Side chain swaps in a nanobody against YlbF

The target is the cell fate regulator YlbF from Negativicoccus succinicivorans.

Target sequence: MNMYDDAYNLAKSIRESAEMKQLIAAKEKLAQDASAKDLAEEFLALQMEAEYRRMLQKTDGWDGMEKLQSLQVMVQNNSLASEYLHAFMRWQQVAADIQKIVSDAISEGVPDLSRFAPAEGKQ

Starting nanobody, numbered sequentially along the chain: EVQLVESGGGLVQPGRSLTLSCAASGFLYGITAVGWYRQAPGKQRELVAAIVPGRKYEADSVKGRFTISRDNAKNSIYLQMNSLRPEDTALYYCAAFSFELKKFYWGQGTQVTVSS

In silico complex, binder last:
């Protein structure tokens, strides 16, 4: 068994996947339409900001939540932006699934010492 | 399990430069937004610079002085800080954001102190 060869083959499979190819193709189409590109990128940036503010419990009075809802409607009415964002989110899900598979396998060799550790240090 | 470790902070004189580094451990696959935040004493943590899909952002207070970059091969995020001012004094945090999980990952922070 050669785990390094399998890791390189996994990387190759990732690069050749339908999900990666669809994302790259959608990104290339998006790059040719500045309005659609700006819309998709603004939506992602505001989504990140909204989650940051939610983490701090400071969304009250921030107009960004209403703006995010408005951008979502605009995205749904823009085929280039919606195609890119759907491909992006599908890719994010695939990447998370692959990461979980690898993480679960690696962690099987790690003993659970948490009941013997100091109470601090939980993340 | 993404873990982020900042380095490069320190005490510097006004007008000098400093480079912050953030080494990621664990997987960053699927994480396409990274940034630097800072928190001065008695203030809220604020965004300094970020890379999100298709865009870089810089806070107005650091525009033209700070540059964020990302080296995927080294799994690292950098903040080049030029022309440092006393008001840049803060604890600087590296951040990564997962759009799928709607989750931020944070480092412990590295202190930057700008004084003569």
């Amino acid at each position: 068994m050669n785990m390094y060869d399998d890791a390189y083959n996994l990387a190759k499979s990732i690069r050749e996947s339908a999900e990666m190819k669809q994302l790259i193709a959608a990104k290339e189409k998006l790059a040719q339409d500045a309005s659609a590109k700006d819309l998709a990128e603004e939506f992602l940036a505001l989504q990140m900001e909204a989650e940051y503010r939610r983490m701090l419990q400071k969304t009250d009075g921030w107009d960004g939540m209403e703006k995010l809802q408005s951008l979502q409607v605009m995205v749904q009415n823009n085929s280039l932006a919606s195609e890119y964002l759907h491909a992006f989110m599908r890719w994010q899900q695939v990447a998370a699934d692959i990461q979980k598979i690898v993480s679960d396998a690696i962690s099987e060799g790690v003993p659970d010492l948490s009941r013997f550790a100091p109470a601090e240090g939980k993340q | 399990e993404v873990q982020l470790v900042e380095s490069g902070g320190g005490l510097v004189q006004p007008g000098r430069s400093l480079t912050l580094s953030c080494a990621a451990s664990g997987f960053l696959y699927g994480i396409t937004a990274v940034g630097w935040y800072r928190q001065a004493p008695g203030k809220q943590r604020e965004l300094v610079a970020a890379i999100v899909p298709g865009r870089k952002y810089e806070a107005d207070s650091v525009k033209g002085r700070f540059t964020i970059s990302r080296d995927n091969a080294k799994n690292s995020i950098y903040l080049q800080m030029n022309s440092l001012r006393p008001e840049d004094t803060a604890l600087y945090y590296c951040a990564a954001f997962s759009f799928e999980l709607k989750k931020f990952y944070w480092g412990q922070g590295t202190q930057v102190t700008v004084s003569s």

All structures and binding outcomes here are computed predictions, and none has been measured in an experiment.

What does E100Y do to the starting binder? Its E100, in the CDR3 loop, only grazes target Q92.

Result: A large predicted loss. The model cannot place this candidate reliably, so no contacts explain why, though tyrosine may be too bulky here.

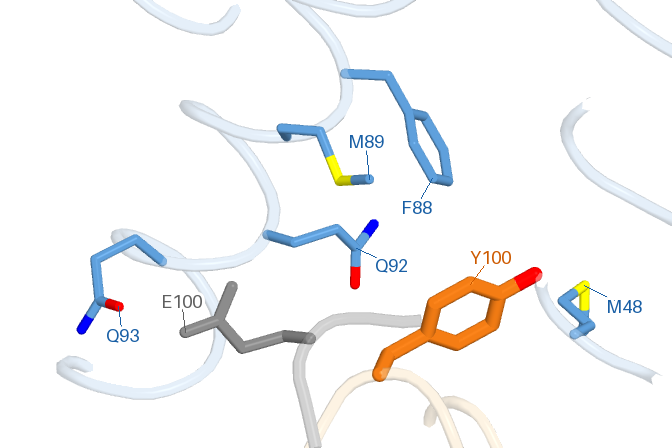
E100Y, with the old side chain in gray, the new one in orange, and target residues including M89, Q92 and Q93 in blue. In every panel, a dashed line is a polar contact in that particular model; the description keeps to bonds found in a majority of the models.

How does F27N+P53V+R55N+F97M fare? Binder F27, in CDR1, rests against target Q99 and makes a backbone hydrogen bond to it. P53 and R55 in CDR2 have no stable partners, while F97 in CDR3 lies against target E51.

Result: Predicted binding is sharply reduced, with no dependable bound arrangement. Removing the aromatic rings may be responsible, but no swap is isolated.

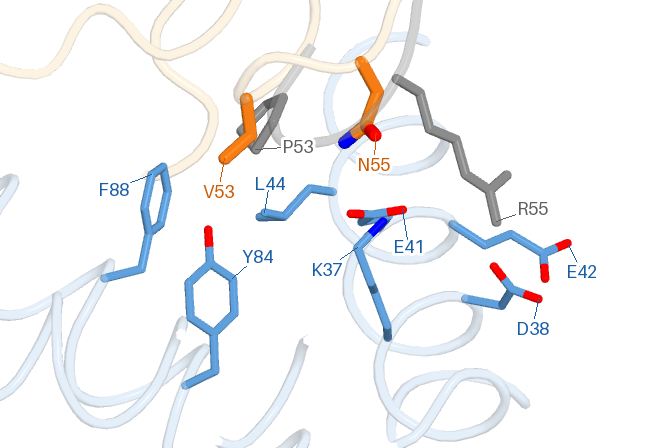
R55N and P53V laid onto the earlier pose, near target D38, E41, L44 and F88.

What about F104V? This CDR3 phenylalanine touches target M55.

Result: The candidate underperforms in silico, and its position on the target is uncertain. Valine probably lacks the reach and surface of the ring.

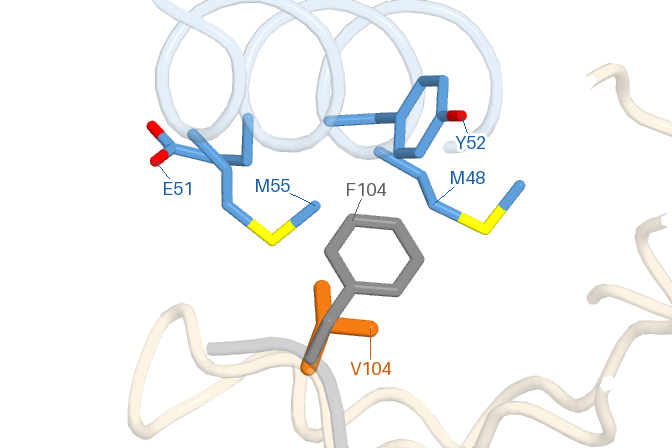
F104V laid onto the earlier pose, with target M48, E51, Y52 and M55.

What happens with P53T+R55K? Neither CDR2 residue holds a consistent contact in the starting binder.

Result: A large predicted gain makes this the current lead. The binder shifts, setting T53 against target L44 and F88, and K55 against target E41. Binder V52 now meets target L44, and binder Y57 hydrogen bonds to the backbone of target E41. The benefit seems to come from seating CDR2 as a whole, and neither swap can claim it alone.

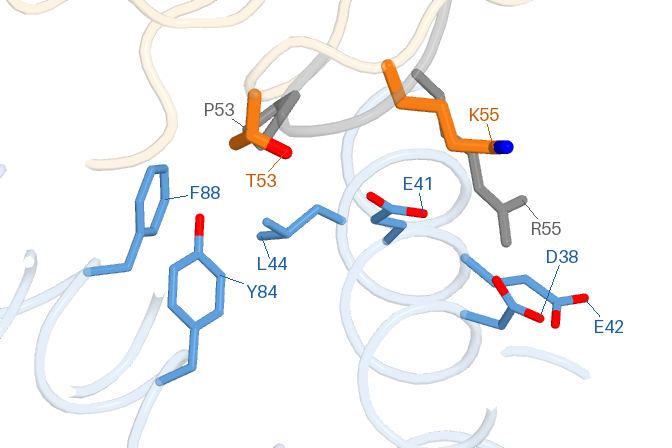
P53T+R55K with target residues including E41, L44 and F88.

How does E100A affect the current lead? Binder E100 now sits against target Q92 and Q93.

Result: The swap is predicted to be beneficial and is carried forward. A100 keeps only the Q92 contact, and binder F99 loses touch with target Q47. Contacts alone do not explain the gain, but together with E100Y it suggests that a small, uncharged side chain fits best beside this helix.

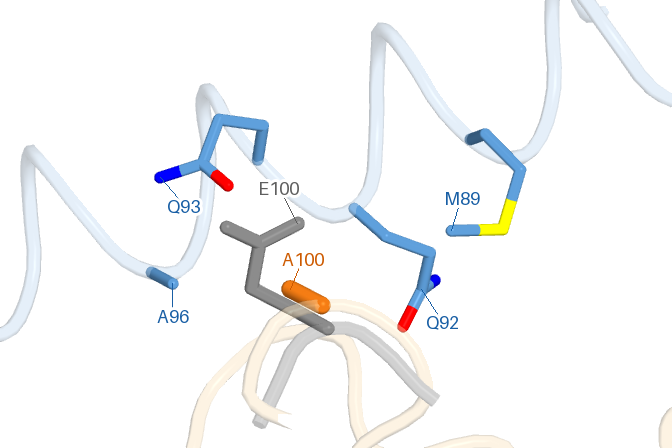
E100A beside target M89, Q92, Q93 and A96.

What comes of L28F+G30R+K102N+F104M? In CDR1, L28 brushes target Q99 and G30 makes a backbone hydrogen bond to target Q92. In CDR3, K102 touches target E51, while F104 covers target M48, E51 and Y52.

Result: The candidate is less likely to bind, by the model. F28 still only brushes Q99, R30 finds no stable partner, and binder F27 loses its bond to target Q99. N102 hydrogen bonds to E51, and M104 retains M48 and Y52. A loosened CDR1 may outweigh the contacts gained elsewhere.

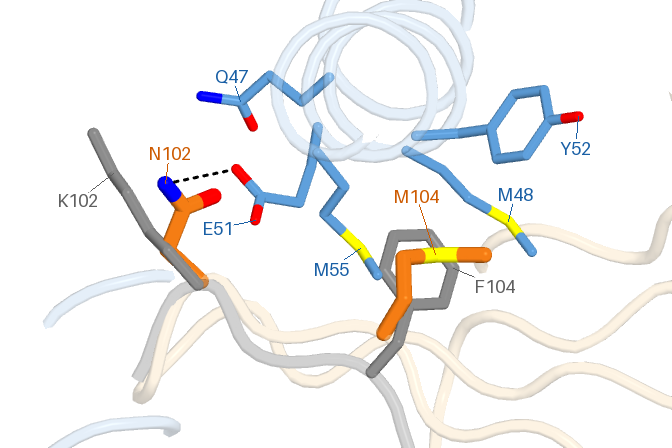
F104M and K102N with target residues including M48, E51 and Y52.

What does Y29H+G30T change? These CDR1 residues make backbone hydrogen bonds to target Q99 and Q92, respectively.

Result: Predicted binding is essentially unchanged, and the current lead stays. H29 has no lasting contact, while T30 leans on target A95. That contact may offset the lost bonds, or those bonds may contribute little.

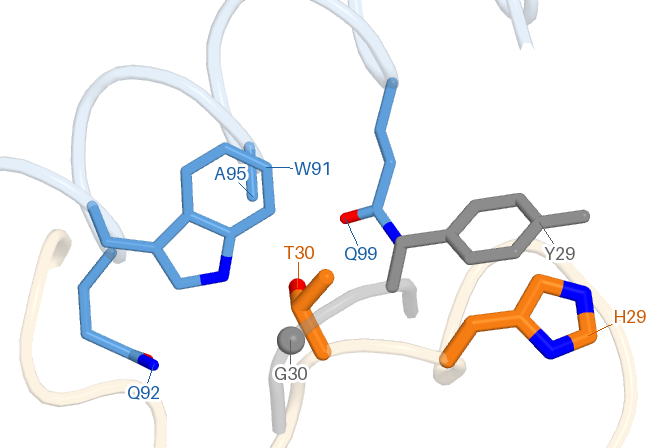
Y29H+G30T with target W91, Q92, A95 and Q99.

How about F27Y+G30L+V52Y+F97L? Binder F27 and G30 make backbone hydrogen bonds to target Q99 and Q92. V52, in CDR2, sits against target L44 and M48, and binder F97 against target M48 and E51.

Result: The combination is predicted to be strongly deleterious, and no reliable complex emerges. Tyrosine could crowd the hydrophobic spot that valine fills, though any of the other swaps could be responsible.

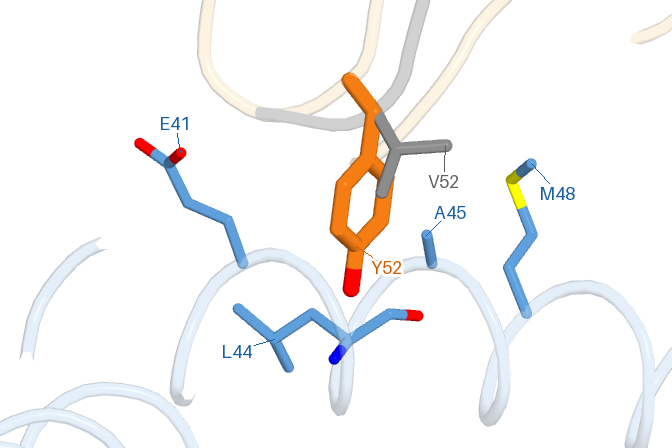
V52Y among target E41, L44, A45 and M48.

What is the effect of F27Y+K55L? Binder F27 has its backbone bond to target Q99, and binder K55 forms a salt bridge with target E41.

Result: The candidate underperforms by a wide margin in silico. The binder shifts, Y27 disengages, and L55 settles among target L30, K37, E41 and Y84. Leucine cannot pair with the charge on E41, which may contribute, as may the loss at position 27.

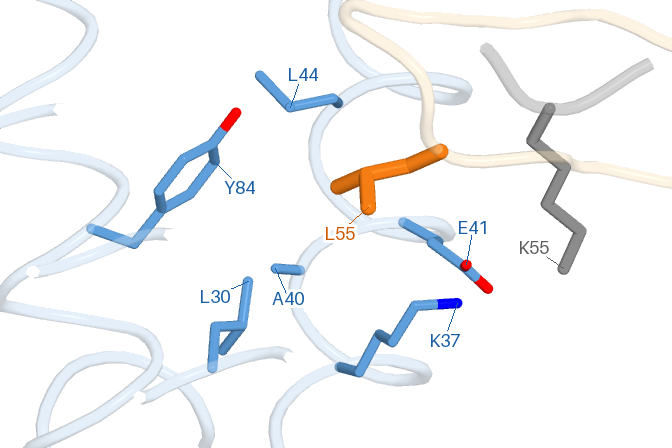
K55L with target residues including L30, K37, E41 and Y84.

What does T53P do on its own? Binder T53 rests on target F88, and the swap restores the starting proline.

Result: A predicted loss, so threonine stays. P53 touches target L44 and F88, and binder I31 gains contacts with target Q92 and A95, but the salt bridge from binder K55 to target E41 disappears. Proline restricts the backbone and may leave the nearby lysine poorly placed.

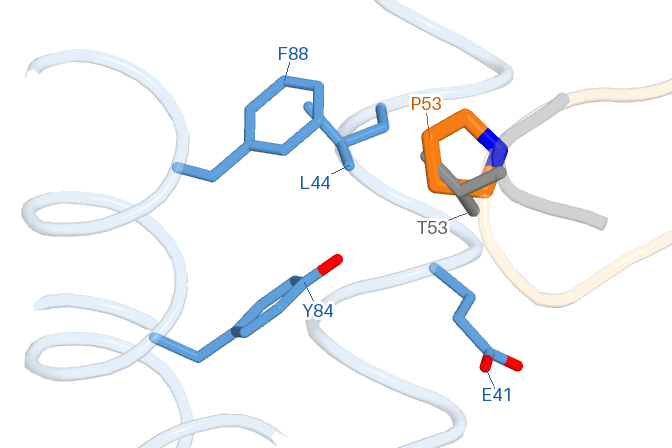
T53P with target E41, L44, Y84 and F88.

How does F97L fare alone? This CDR3 ring lies across target M48 and E51.

Result: Predicted binding is greatly reduced, and the model finds no convincing placement. Leucine is hydrophobic too, so the size and flat face of phenylalanine probably matter. This swap might also account for the earlier loss in the combination containing it.

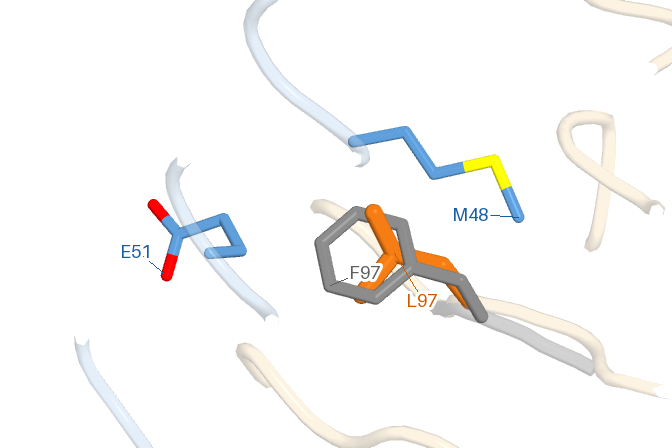
F97L next to target M48 and E51.

What about F99I? F99, in CDR3, nestles among target L44, M48, F88 and M89.

Result: The candidate is far less likely to bind, by the model, which cannot settle on a complex. A shorter, branched isoleucine probably cannot fill this hydrophobic patch as the ring does.

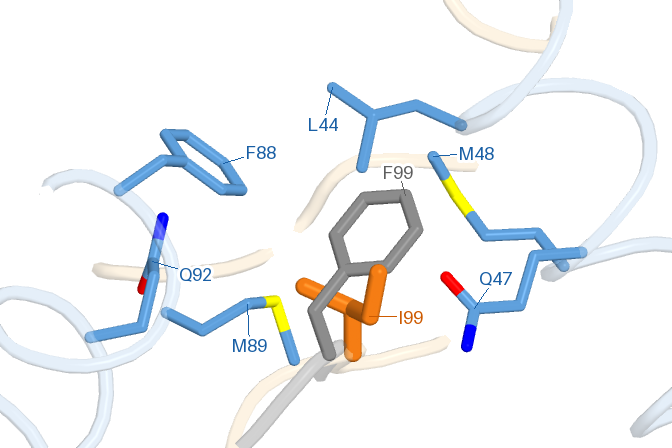
F99I with target residues including L44, M48, F88 and M89.

What follows from Y29N+F99L+K102T+F104L? Binder Y29 makes a backbone bond to target Q99, and binder F99 fills the hydrophobic patch. Binder K102 meets target E51, and F104 spans target M48, E51 and Y52.

Result: A large predicted loss, with no trustworthy pose to inspect. Losing the CDR3 rings is a plausible cause, given F99I and F104V, although the effects cannot be separated here.

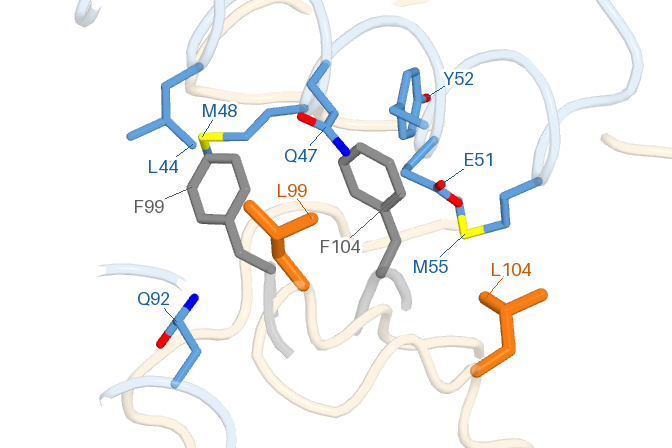
F99L and F104L with target residues including L44, M48, E51 and Y52.

What happens with Y29F+T53P+K55R+Y57L? Binder Y29 makes its backbone bond to target Q99. In CDR2, T53 touches target F88, K55 pairs with target E41, and Y57 rests on target A45.

Result: The candidate outperforms in silico and becomes the current lead. F29 lies against target A95, I98 and Q99, P53 meets target L44 and F88, and L57 keeps A45, although binder V52 loses target L44. R55 forms salt bridges with target D38 and E41 and touches E42. Arginine's broad charged tip may reach this acidic patch from a proline-containing loop where lysine could not. The starting binder also has P53 and R55 without these contacts, so the rest of the sequence probably matters, and no single swap earns the credit.

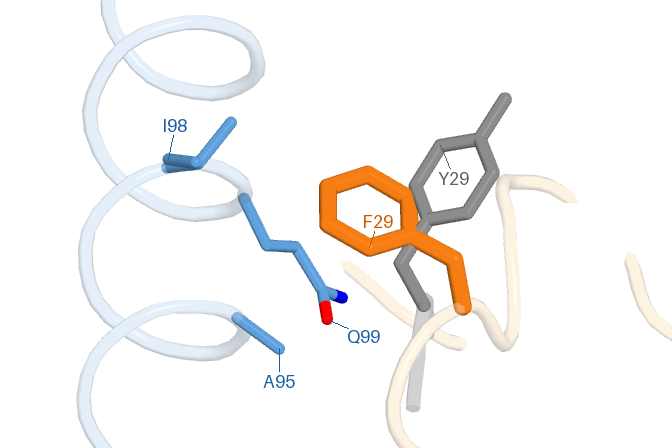
Y29F with target A95, I98 and Q99.

What does F29L do? The CDR1 ring now contacts target A95, I98 and Q99.

Result: The swap is predicted to be neutral and is not kept. L29 has no regular partner, and the backbone bonds of binder F27 and G30 give way to bonds from binder L28 and I31 to the same target residues, Q99 and Q92. The loop appears to compensate by rearranging.

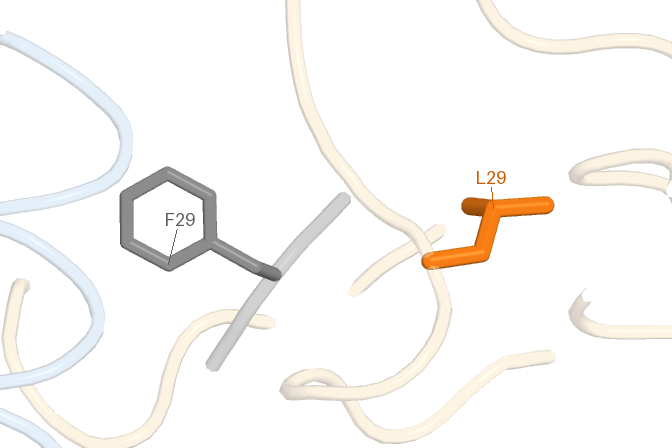
F29L with the old binder laid onto the new pose and no target residue near enough to draw.

How does F29Y+G30F+F97Y+F104L compare? Binder F29 lies along target A95, I98 and Q99, and binder G30 bonds to target Q92. Binder F97 and F104 share target M48 and E51, with F104 also reaching target Y52.

Result: Predicted binding is much reduced, and the binder adopts a different pose. Y29 hydrogen bonds to target Q92, F30 meets target M48, F88 and Q92, Y97 hydrogen bonds to target E51, and L104 moves to target M55 and L56. The new ring at position 30 may compete for surface that CDR3 otherwise occupies.

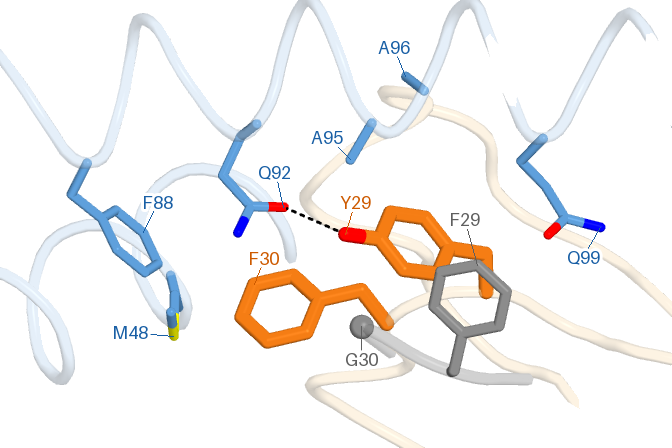
F29Y and G30F, with the old binder laid onto the new pose, near target M48, F88, Q92 and Q99.

What comes of V52I+P53F+G54K+F104V? In CDR2, V52 touches target M48, P53 meets target L44 and F88, and G54 skims target E41. Binder F104 covers target M48, E51 and Y52.

Result: The set is predicted to be highly deleterious, leaving the binding mode unresolved. Larger residues may crowd CDR2, and F104V alone is already unfavorable in the starting binder.

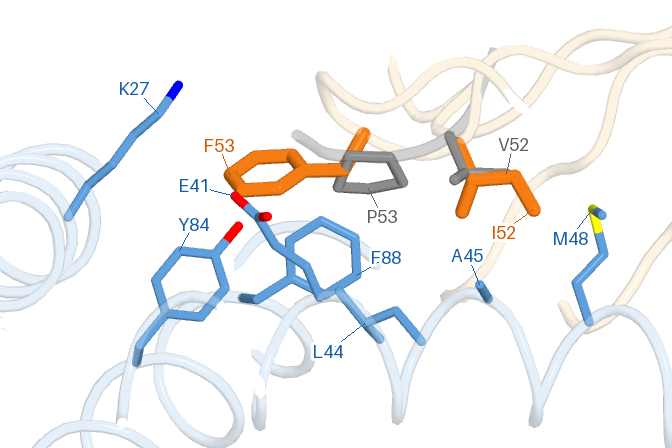
P53F and V52I laid onto the earlier pose, with target residues including L44, M48 and F88.

The best design overall is the current lead, whose predicted binding is greatly improved over the start. With positions 53 and 55 back at their starting residues, its net change is Y29F+Y57L+E100A.

Final sequence: EVQLVESGGGLVQPGRSLTLSCAASGFLFGITAVGWYRQAPGKQRELVAAIVPGRKLEADSVKGRFTISRDNAKNSIYLQMNSLRPEDTALYYCAAFSFALKKFYWGQGTQVTVSS

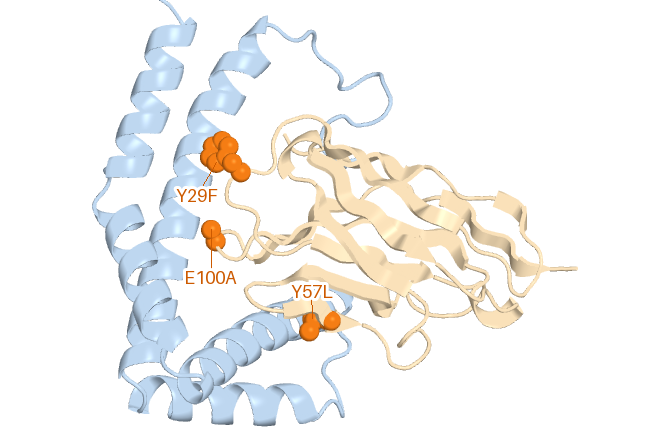
The whole final complex, with the target in pale blue, the binder in pale orange, and side chains that differ from the start as orange spheres.

The predictions favor a binder with phenylalanine at CDR3 positions 97, 99 and 104. F99 covers target L44, F88 and M89, while F97 and F104 share target M48 and E51. Target Y52 is met by binder F104 and framework residues Y37, R45 and W106. Binder position 100 does best with a small alanine beside target Q92.

In CDR2, the model favors compact residues at 52 and 53 against target M48, L44 and F88, and a positive charge at 55 facing target D38 and E41. Lysine there does better with T53, while the best design pairs arginine with P53 and places L57 on target A45. CDR1 makes backbone hydrogen bonds to target Q92 and Q99 and tolerates some variety at position 29.

The predictions argue most clearly against trading a CDR3 phenylalanine for an aliphatic side chain or putting tyrosine at 100. Bulky residues at 30, 52 or 53, replacement of F27, and loss of the charge at 55 also accompany predicted losses, though only in combination with other swaps.